# Mutating a nanobody against a BamD-like lipoprotein

The starting design was a 112-residue nanobody (VHH) modelled against a helix and the preceding loop of its target, a bacterial outer membrane lipoprotein BamD-like domain-containing protein. All structures and binding outcomes here are computational predictions, not assay results.

Target sequence: MRRTIDSTGGLAAAMLLFVTLSAAGCTGDKPKELLETAEFEERQMNLPHAKQLYEELVRQYPTSPEANTARARLAKLNRD

Starting design: EVQLVESGGGLVQAGGSLRLSCVASGIGSNTEQMAWYRQPPGNERDWVATIVGSVLFYADSVKGRFTVSRDNAKNTLYLQMNSLEPEDTATYYCWDIPNKIWGQGTLVTVSS

Predicted complex (target, then binder):
Amino acid sequence: MRRTIDSTGGLAAAMLLFVTLSAAGCTGDKPKELLETAEFEERQMNLPHAKQLYEELVRQYPTSPEANTARARLAKLNRD
Amino acid sequence: EVQLVESGGGLVQAGGSLRLSCVASGIGSNTEQMAWYRQPPGNERDWVATIVGSVLFYADSVKGRFTVSRDNAKNTLYLQMNSLEPEDTATYYCWDIPNKIWGQGTLVTVSS
């Protein structure tokens, strides 16, 4: 009796983990800290992650002045 | 130094329209990356719209009623406000994104 499961691992585990940022002091000025982290990632040419952080800033803090900087960065990055 | 001056505010009845202007001046000023905000009486300043080059962003509360445009020859940003409601009553400010400068604001009052 042969019952084998072919483990052709189709890992569709694109689990978007809601990973909290590990940046220190994040409770006091979250829009500024998120912007600084996104700008750092952009300078390192980690553009997918930089875009994600800018989008997070716009989503969570849409009224903050920092969100406008994020919108401007996203407009440029989406064009390039 | 960059300065921003808003104008065009006033009293308007509900359902009416108003066009606000924001004139940018000073060496190096332009209207490429700008935003509109509003501050209702007794409340915090709230985001309305952002323009970056040809890309526009609007708050959900104003989509379809408000339109941002610019006239580069006049170094002026516009906010066309249609179908105004009493909840649109606020002081409206423009914001220069790279220079981080607010204008002085222009008061819009929408009466029922």
């Amino acid at each position: 009796m042969r019952r084998t499961i072919d483990s052709t691992g189709g890992l569709a585990a694109a689990m978007l983990l809601f990973v909290t940022l590990s940046a220190a002091g994040c409770t006091g000025d979250k829009p500024k800290e998120l912007l600084e982290t996104a700008e750092f990632e952009e300078r390192q040419m980690n553009l997918p992650h930089a875009k994600q952080l800018y989008e997070e800033l716009v989503r969570q803090y849409p009224t903050s002045p920092e969100a406008n900087t994020a919108r401007a960065r996203l407009a440029k990055l989406n064009r390039d | 130094e960059v300065q921003l001056v808003e104008s065009g505010g006033g009293l308007v009845q509900a359902g009416g329209s108003l066009r606000l202007s924001c004139v940018a001046s000073g060496i190096g000023s332009n209207t490429e990356q700008m935003a509109w905000y509003r501050q209702p009486p007794g409340n915090e300043r709230d985001w309305v719209a952002t323009i970056v080059g040809s890309v526009l962003f609007y708050a959900d509360s104003v989509k379809g009623r408000f339109t941002v445009s610019r006239d580069n020859a006049k170094n002026t940003l516009y906010l066309q406000m249609n179908s105004l409601e009493p909840e649109d009553t606020a002081t409206y400010y423009c914001w220069d994104i790279p220079n981080k400068i607010w204008g002085q604001g222009t008061l819009v009052t929408v009466s029922s």

Numbering is sequential along each chain, with no antibody scheme applied. The binder's framework met the loop, where Tyr37, Asp46 and the backbone of Trp47 hydrogen-bonded to target Thr63. On the helix, target Asn68 hydrogen-bonded to binder Tyr37 and Thr50 and touched Ile97, while target Arg71 lay against binder Trp47, Thr50 and Phe57. Farther along, binder Val52 covered target Ala72 and, together with Val55, target Ala75.

## Round 1

The variant changing binder valine 52 to proline and valine 55 to alanine underperformed the starting design in predicted binding. Both CDR2 valines had rested on target alanines, and without them the binder could not be placed reliably. Proline may have distorted the loop, or alanine may have fallen short of target Ala75.

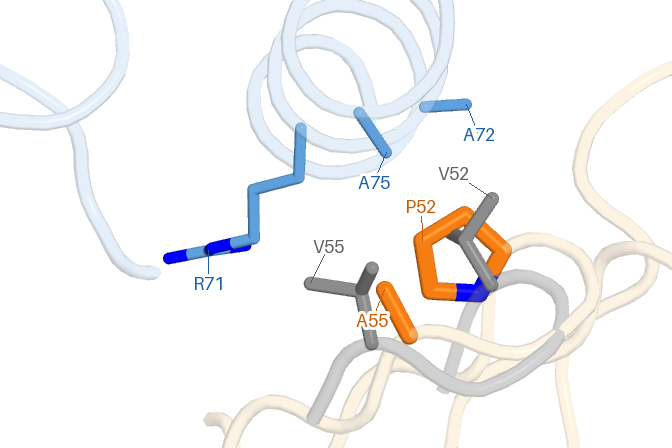
Binder valine 52 to proline and valine 55 to alanine, with old side chains gray, new ones orange, and target Arg71, Ala72 and Ala75 blue. These views use one predicted model apiece and draw its polar contacts as dashes; the text counts only contacts that most of the models share.

## Round 2

Versus the starting design, the variant changing threonine 31 to valine and glutamine 33 to glutamate was predicted to be the stronger binder. In CDR1, Gln33 had only grazed target Ala72, whereas the similarly sized but negative Glu33 formed a salt bridge with target Lys76. Position 31 had no lasting contact before or after, making the charge pair the likelier cause, although it was not isolated. Both mutations were carried forward.

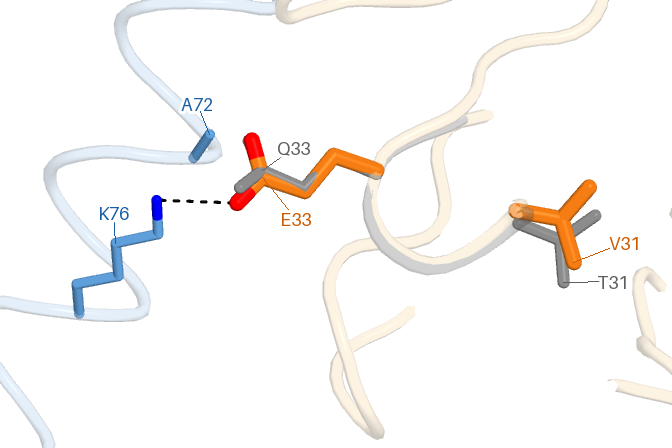
Glutamine 33 to glutamate and threonine 31 to valine, with target Ala72 and Lys76.

## Round 3

Following mutation of valine 52 to proline and isoleucine 97 to leucine, the binder was predicted to bind far more weakly than the best design so far. Val52 had covered target Ala72 and Ala75, and Ile97 in CDR3 had lain against target Asn68 and Thr69. No dependable arrangement emerged, possibly because proline restricts the backbone and leucine branches differently from isoleucine.

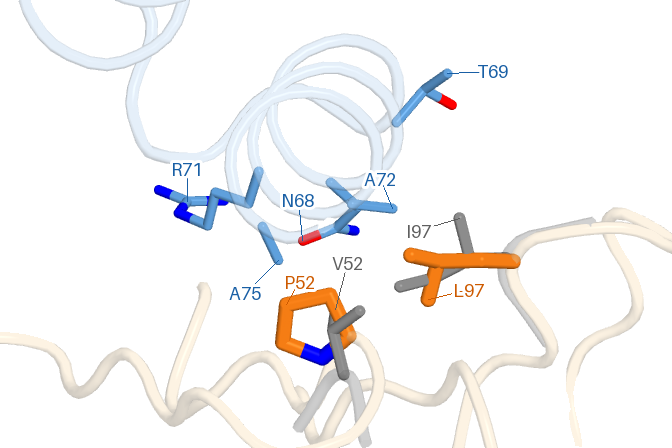
Valine 52 to proline and isoleucine 97 to leucine, with target Asn68, Thr69, Ala72 and Ala75.

## Round 4

For valine 52 to serine with isoleucine 97 to leucine, the computed binding verdict was unfavorable. The binder's placement was again uncertain, but the setback was smaller than in round 3, suggesting that position 52 tolerated serine better than proline. A polar hydroxyl may still be a poor partner for the target's alanine methyl groups.

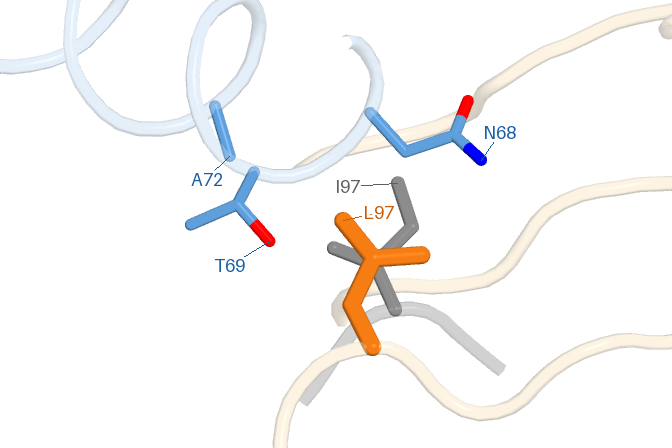
Isoleucine 97 to leucine, with target Asn68, Thr69 and Ala72.

## Round 5

The variant changing threonine 50 to isoleucine and phenylalanine 57 to leucine greatly underperformed the best design so far in modelled binding. Isoleucine lacks the hydroxyl that Thr50 offered target Asn68, and leucine lacks the flat ring that lay against target Arg71. Either loss could explain why no convincing complex formed.

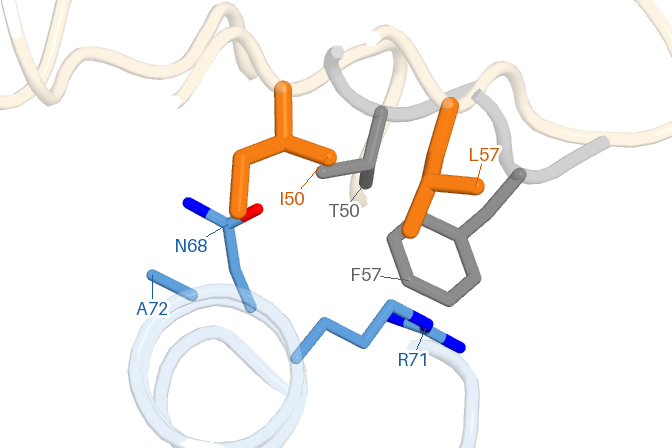
Threonine 50 to isoleucine and phenylalanine 57 to leucine, with target Asn68, Arg71 and Ala72.

## Round 6

Versus the best design so far, the glutamate 33 to phenylalanine variant was predicted to be much the weaker binder. An uncharged ring cannot form the salt bridge to target Lys76, and the binder had no well-defined position. Since the starting design had docked with neutral glutamine here, bulk probably added to the cost.

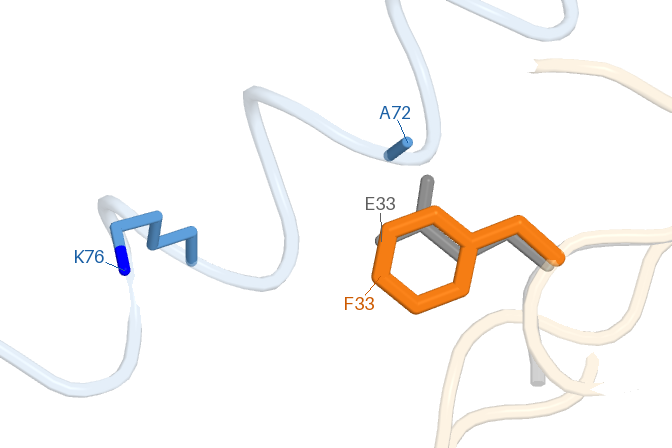
Glutamate 33 to phenylalanine, with target Ala72 and Lys76.

## Round 7

Following mutation of glycine 28 to asparagine and glutamate 33 to asparagine, predicted binding was far weaker. The complex could not be modelled with confidence. Short, neutral asparagine presumably could not replace glutamate opposite target Lys76. Binder Gly28 had made no regular contact, but replacing it may have altered the shape of CDR1.

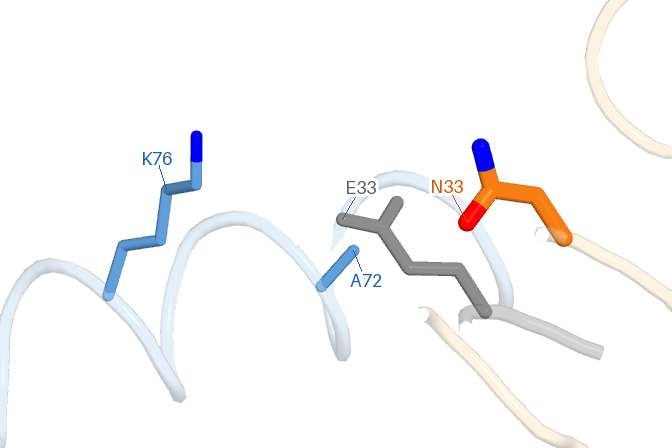
Glutamate 33 to asparagine, with target Ala72 and Lys76.

## Round 8

For valine 55 to tryptophan with tryptophan 95 to asparagine, the predicted effect on binding was unfavorable. Trp55 still touched target Ala75 and also reached Asn78, but Asn95 only brushed target Asn68, where Trp95 had covered both Pro65 and Asn68. Binder Trp47 gained a hydrogen bond to Asn68, while the framework's hydrogen bonds to target Thr63 disappeared. Moving bulk across the interface may have tilted the binder off the loop.

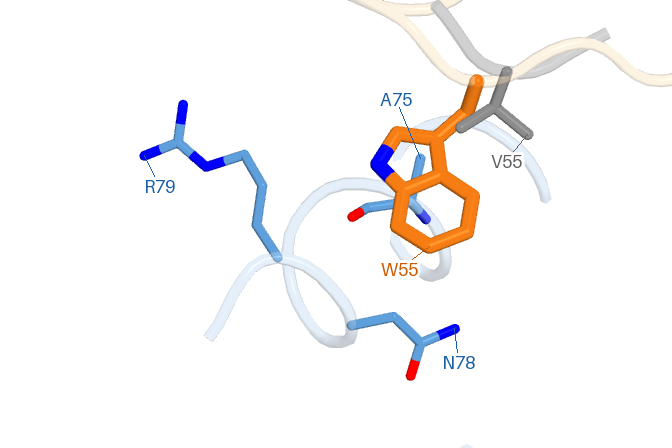
Valine 55 to tryptophan, with target Ala75, Asn78 and Arg79.

## Round 9

The isoleucine 97 to threonine variant outperformed the best design so far in predicted binding and was carried forward. Thr97 sat against target Asn68 and Thr69 just as isoleucine had, so the contacts alone did not explain the gain. Threonine keeps the branch next to the backbone but is smaller and more polar, which may suit these polar neighbors.

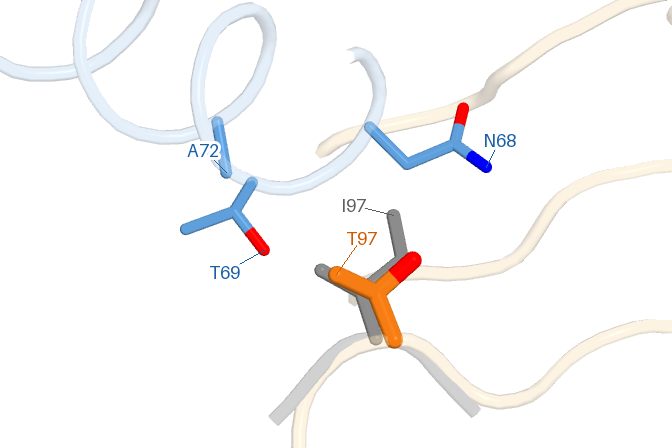
Isoleucine 97 to threonine, with target Asn68, Thr69 and Ala72.

## Round 10

Against the best design so far, the variant changing threonine 50 to alanine and valine 55 to leucine was modelled as a far weaker binder. Ala50 lost the hydrogen bond to target Asn68 and scarcely reached that residue or Arg71. Leu55 still met target Ala75, while binder Val52 exchanged its contact with Ala75 for one with Arg71. The loss at position 50 was the more evident explanation, although leucine may have contributed.

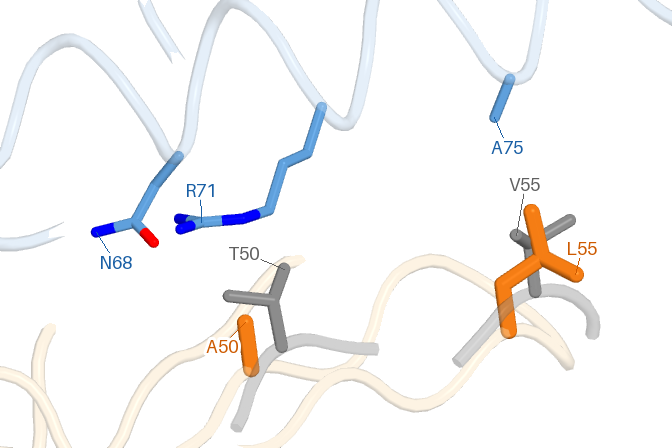
Threonine 50 to alanine and valine 55 to leucine, with target Asn68, Arg71 and Ala75.

## Round 11

After mutation of threonine 50 to asparagine and phenylalanine 57 to leucine, the binder was expected to bind much more weakly. No reliable model replaced the old contacts with target Asn68 and Arg71. Asparagine can hydrogen-bond, but its geometry may not have fitted, or removing the ring may have been decisive both here and in round 5.

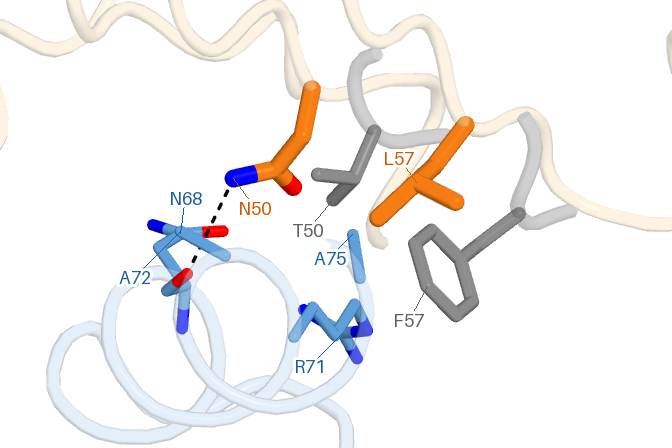
Threonine 50 to asparagine and phenylalanine 57 to leucine, with target Asn68, Arg71, Ala72 and Ala75.

## Round 12

For glutamate 33 to histidine with threonine 97 to methionine, the computed verdict was strongly unfavorable. The mutations removed the negative charge facing target Lys76 and lengthened the side chain beside target Asn68 and Thr69. Either could have left the binding geometry unresolved.

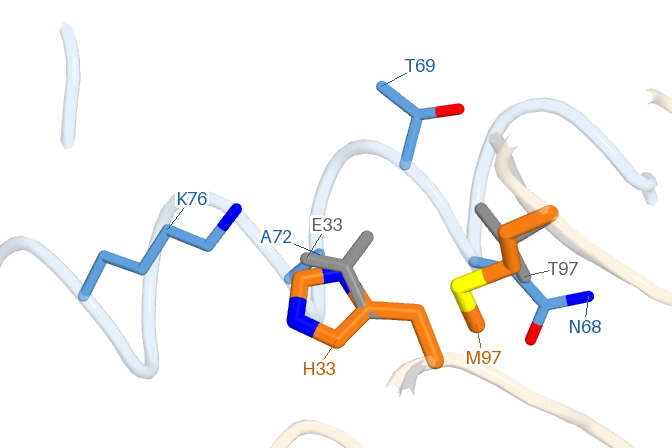
Glutamate 33 to histidine and threonine 97 to methionine, overlaid on the earlier design's pose, with target Asn68, Thr69, Ala72 and Lys76.

## Round 13

The serine 29 to alanine variant paralleled the best design so far in predicted binding. Neither side chain engaged the target consistently, so removing this CDR1 hydroxyl apparently mattered little. The mutation was not retained in this round.

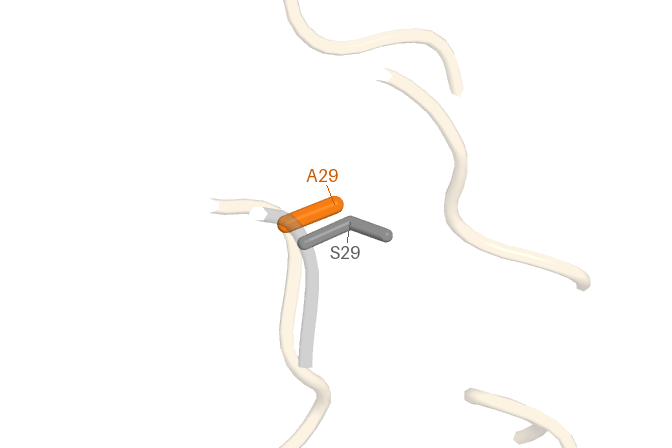
Serine 29 to alanine, with no target residue near enough to draw.

## Round 14

Versus the best design so far, the variant changing serine 54 to threonine and valine 55 to glutamate was predicted to be the weaker binder. Position 54 remained without a stable contact, and Glu55 still touched target Ala75. Elsewhere, binder Glu33 lost its salt bridge to target Lys76, and binder Val52 and Trp95 parted from target Ala75 and Asn68, respectively. A charge against nonpolar Ala75 may have shifted the binder.

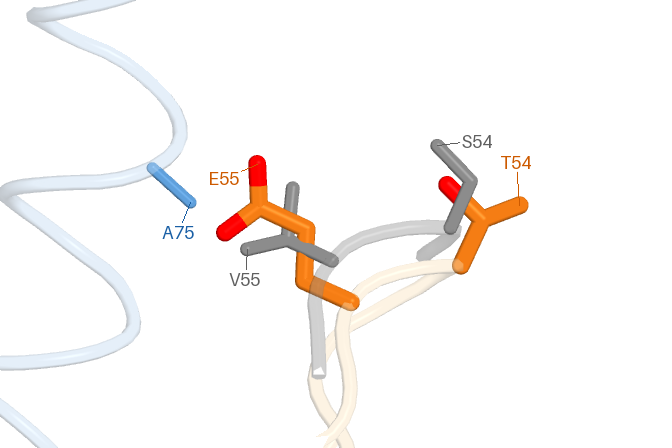
Valine 55 to glutamate and serine 54 to threonine, with target Ala75.

## Round 15

Following mutation of threonine 50 to aspartate and threonine 97 to leucine, modelled binding was far weaker. Both threonines had contacted target Asn68, and the variant found no clear seat. Aspartate might have paired with target Arg71, but any such attraction seemed insufficient to offset the changes.

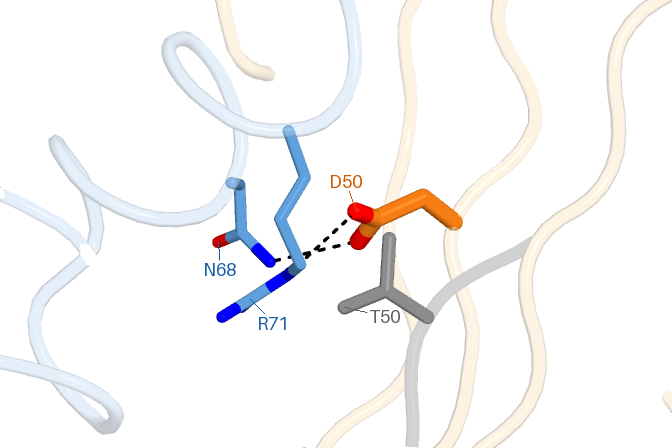
Threonine 50 to aspartate, with target Asn68 and Arg71.

## Round 16

For threonine 50 to tyrosine with threonine 97 to serine, the binding prediction was strongly unfavorable. The new contacts could not be established. Tyrosine retains a hydroxyl but was probably too large for the space beside target Asn68 and Arg71, while serine gave up a methyl group near target Asn68 and Thr69.

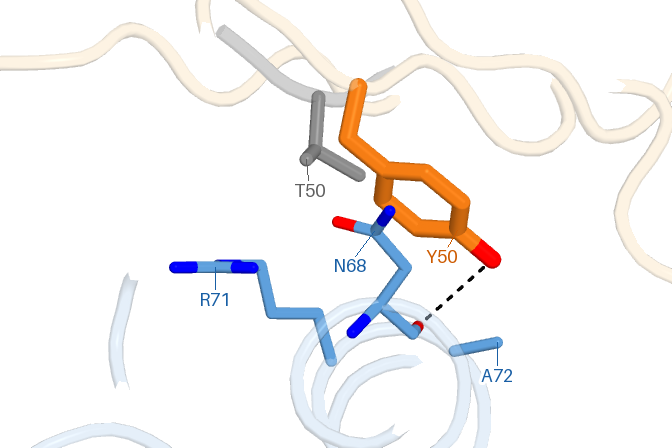
Threonine 50 to tyrosine, with target Asn68, Arg71 and Ala72.

## Round 17

The variant changing serine 29 to alanine and valine 52 to alanine outperformed the best design so far in computed binding, and both mutations were kept. Ala52 still touched target Ala72 but no longer Ala75, and binder Glu33 now also rested on Ala72. Because the position 29 mutation alone had been neutral, the gain probably came from position 52. Alanine may have let the helix settle closer, without serine's polarity or proline's rigidity.

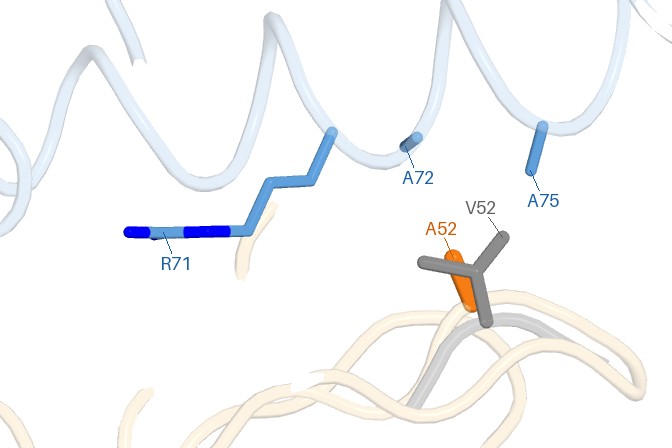
Valine 52 to alanine, with target Arg71, Ala72 and Ala75.

## Round 18

Versus the best design so far, the variant changing phenylalanine 57 to glutamate and threonine 97 to histidine was predicted to be a far weaker binder. It yielded no trustworthy complex. Despite its complementary charge, glutamate may not have replaced the ring's broad contact with target Arg71, and histidine may have crowded target Asn68 and Thr69.

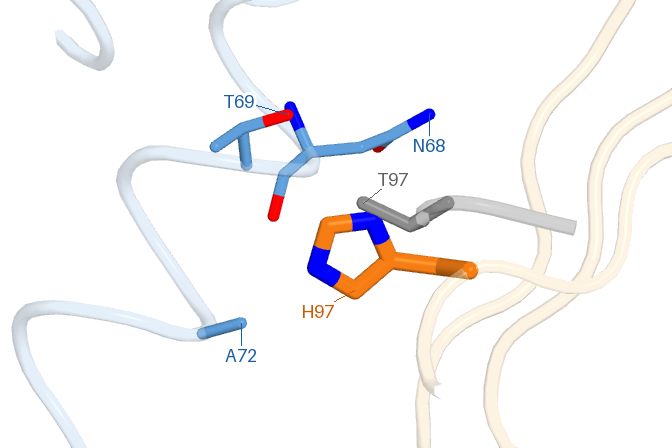
Threonine 97 to histidine, with target Asn68, Thr69 and Ala72.

## The final design and what the target favors

The best design overall came from round 17 and differed from the start by Ala29, Val31, Glu33, Ala52 and Thr97. It was predicted to bind far better than the starting design, with moderate confidence in the modelled interface.

Final design: EVQLVESGGGLVQAGGSLRLSCVASGIGANVEEMAWYRQPPGNERDWVATIAGSVLFYADSVKGRFTVSRDNAKNTLYLQMNSLEPEDTATYYCWDTPNKIWGQGTLVTVSS

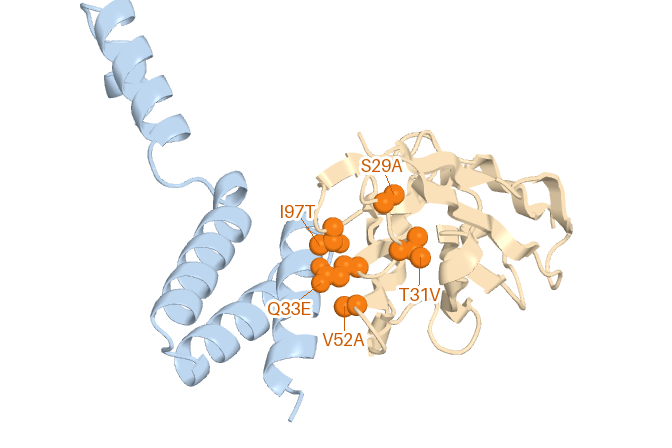
The final complex, with the target pale blue, the binder pale orange and side chains that differ from the start as orange spheres.

The predictions favor a binder with glutamate at 33 facing target Lys76, a small nonpolar residue at 52 over target Ala72, and compact, polar threonine at 97 beside target Asn68 and Thr69. They also favor keeping Thr50 for its hydrogen bond to target Asn68, aromatic Phe57 against target Arg71, nonpolar Val55 on target Ala75 and broad Trp95 over target Pro65, although these positions were only mutated alongside others. Framework Tyr37, Asp46 and Trp47, never mutated, anchored the target loop at Thr63.

The predictions argue against removing the charge at 33 and, less certainly, against proline or serine at 52, a negative charge at 55, larger residues at 97, and replacing Thr50 or Phe57, even with an acidic residue near target Arg71.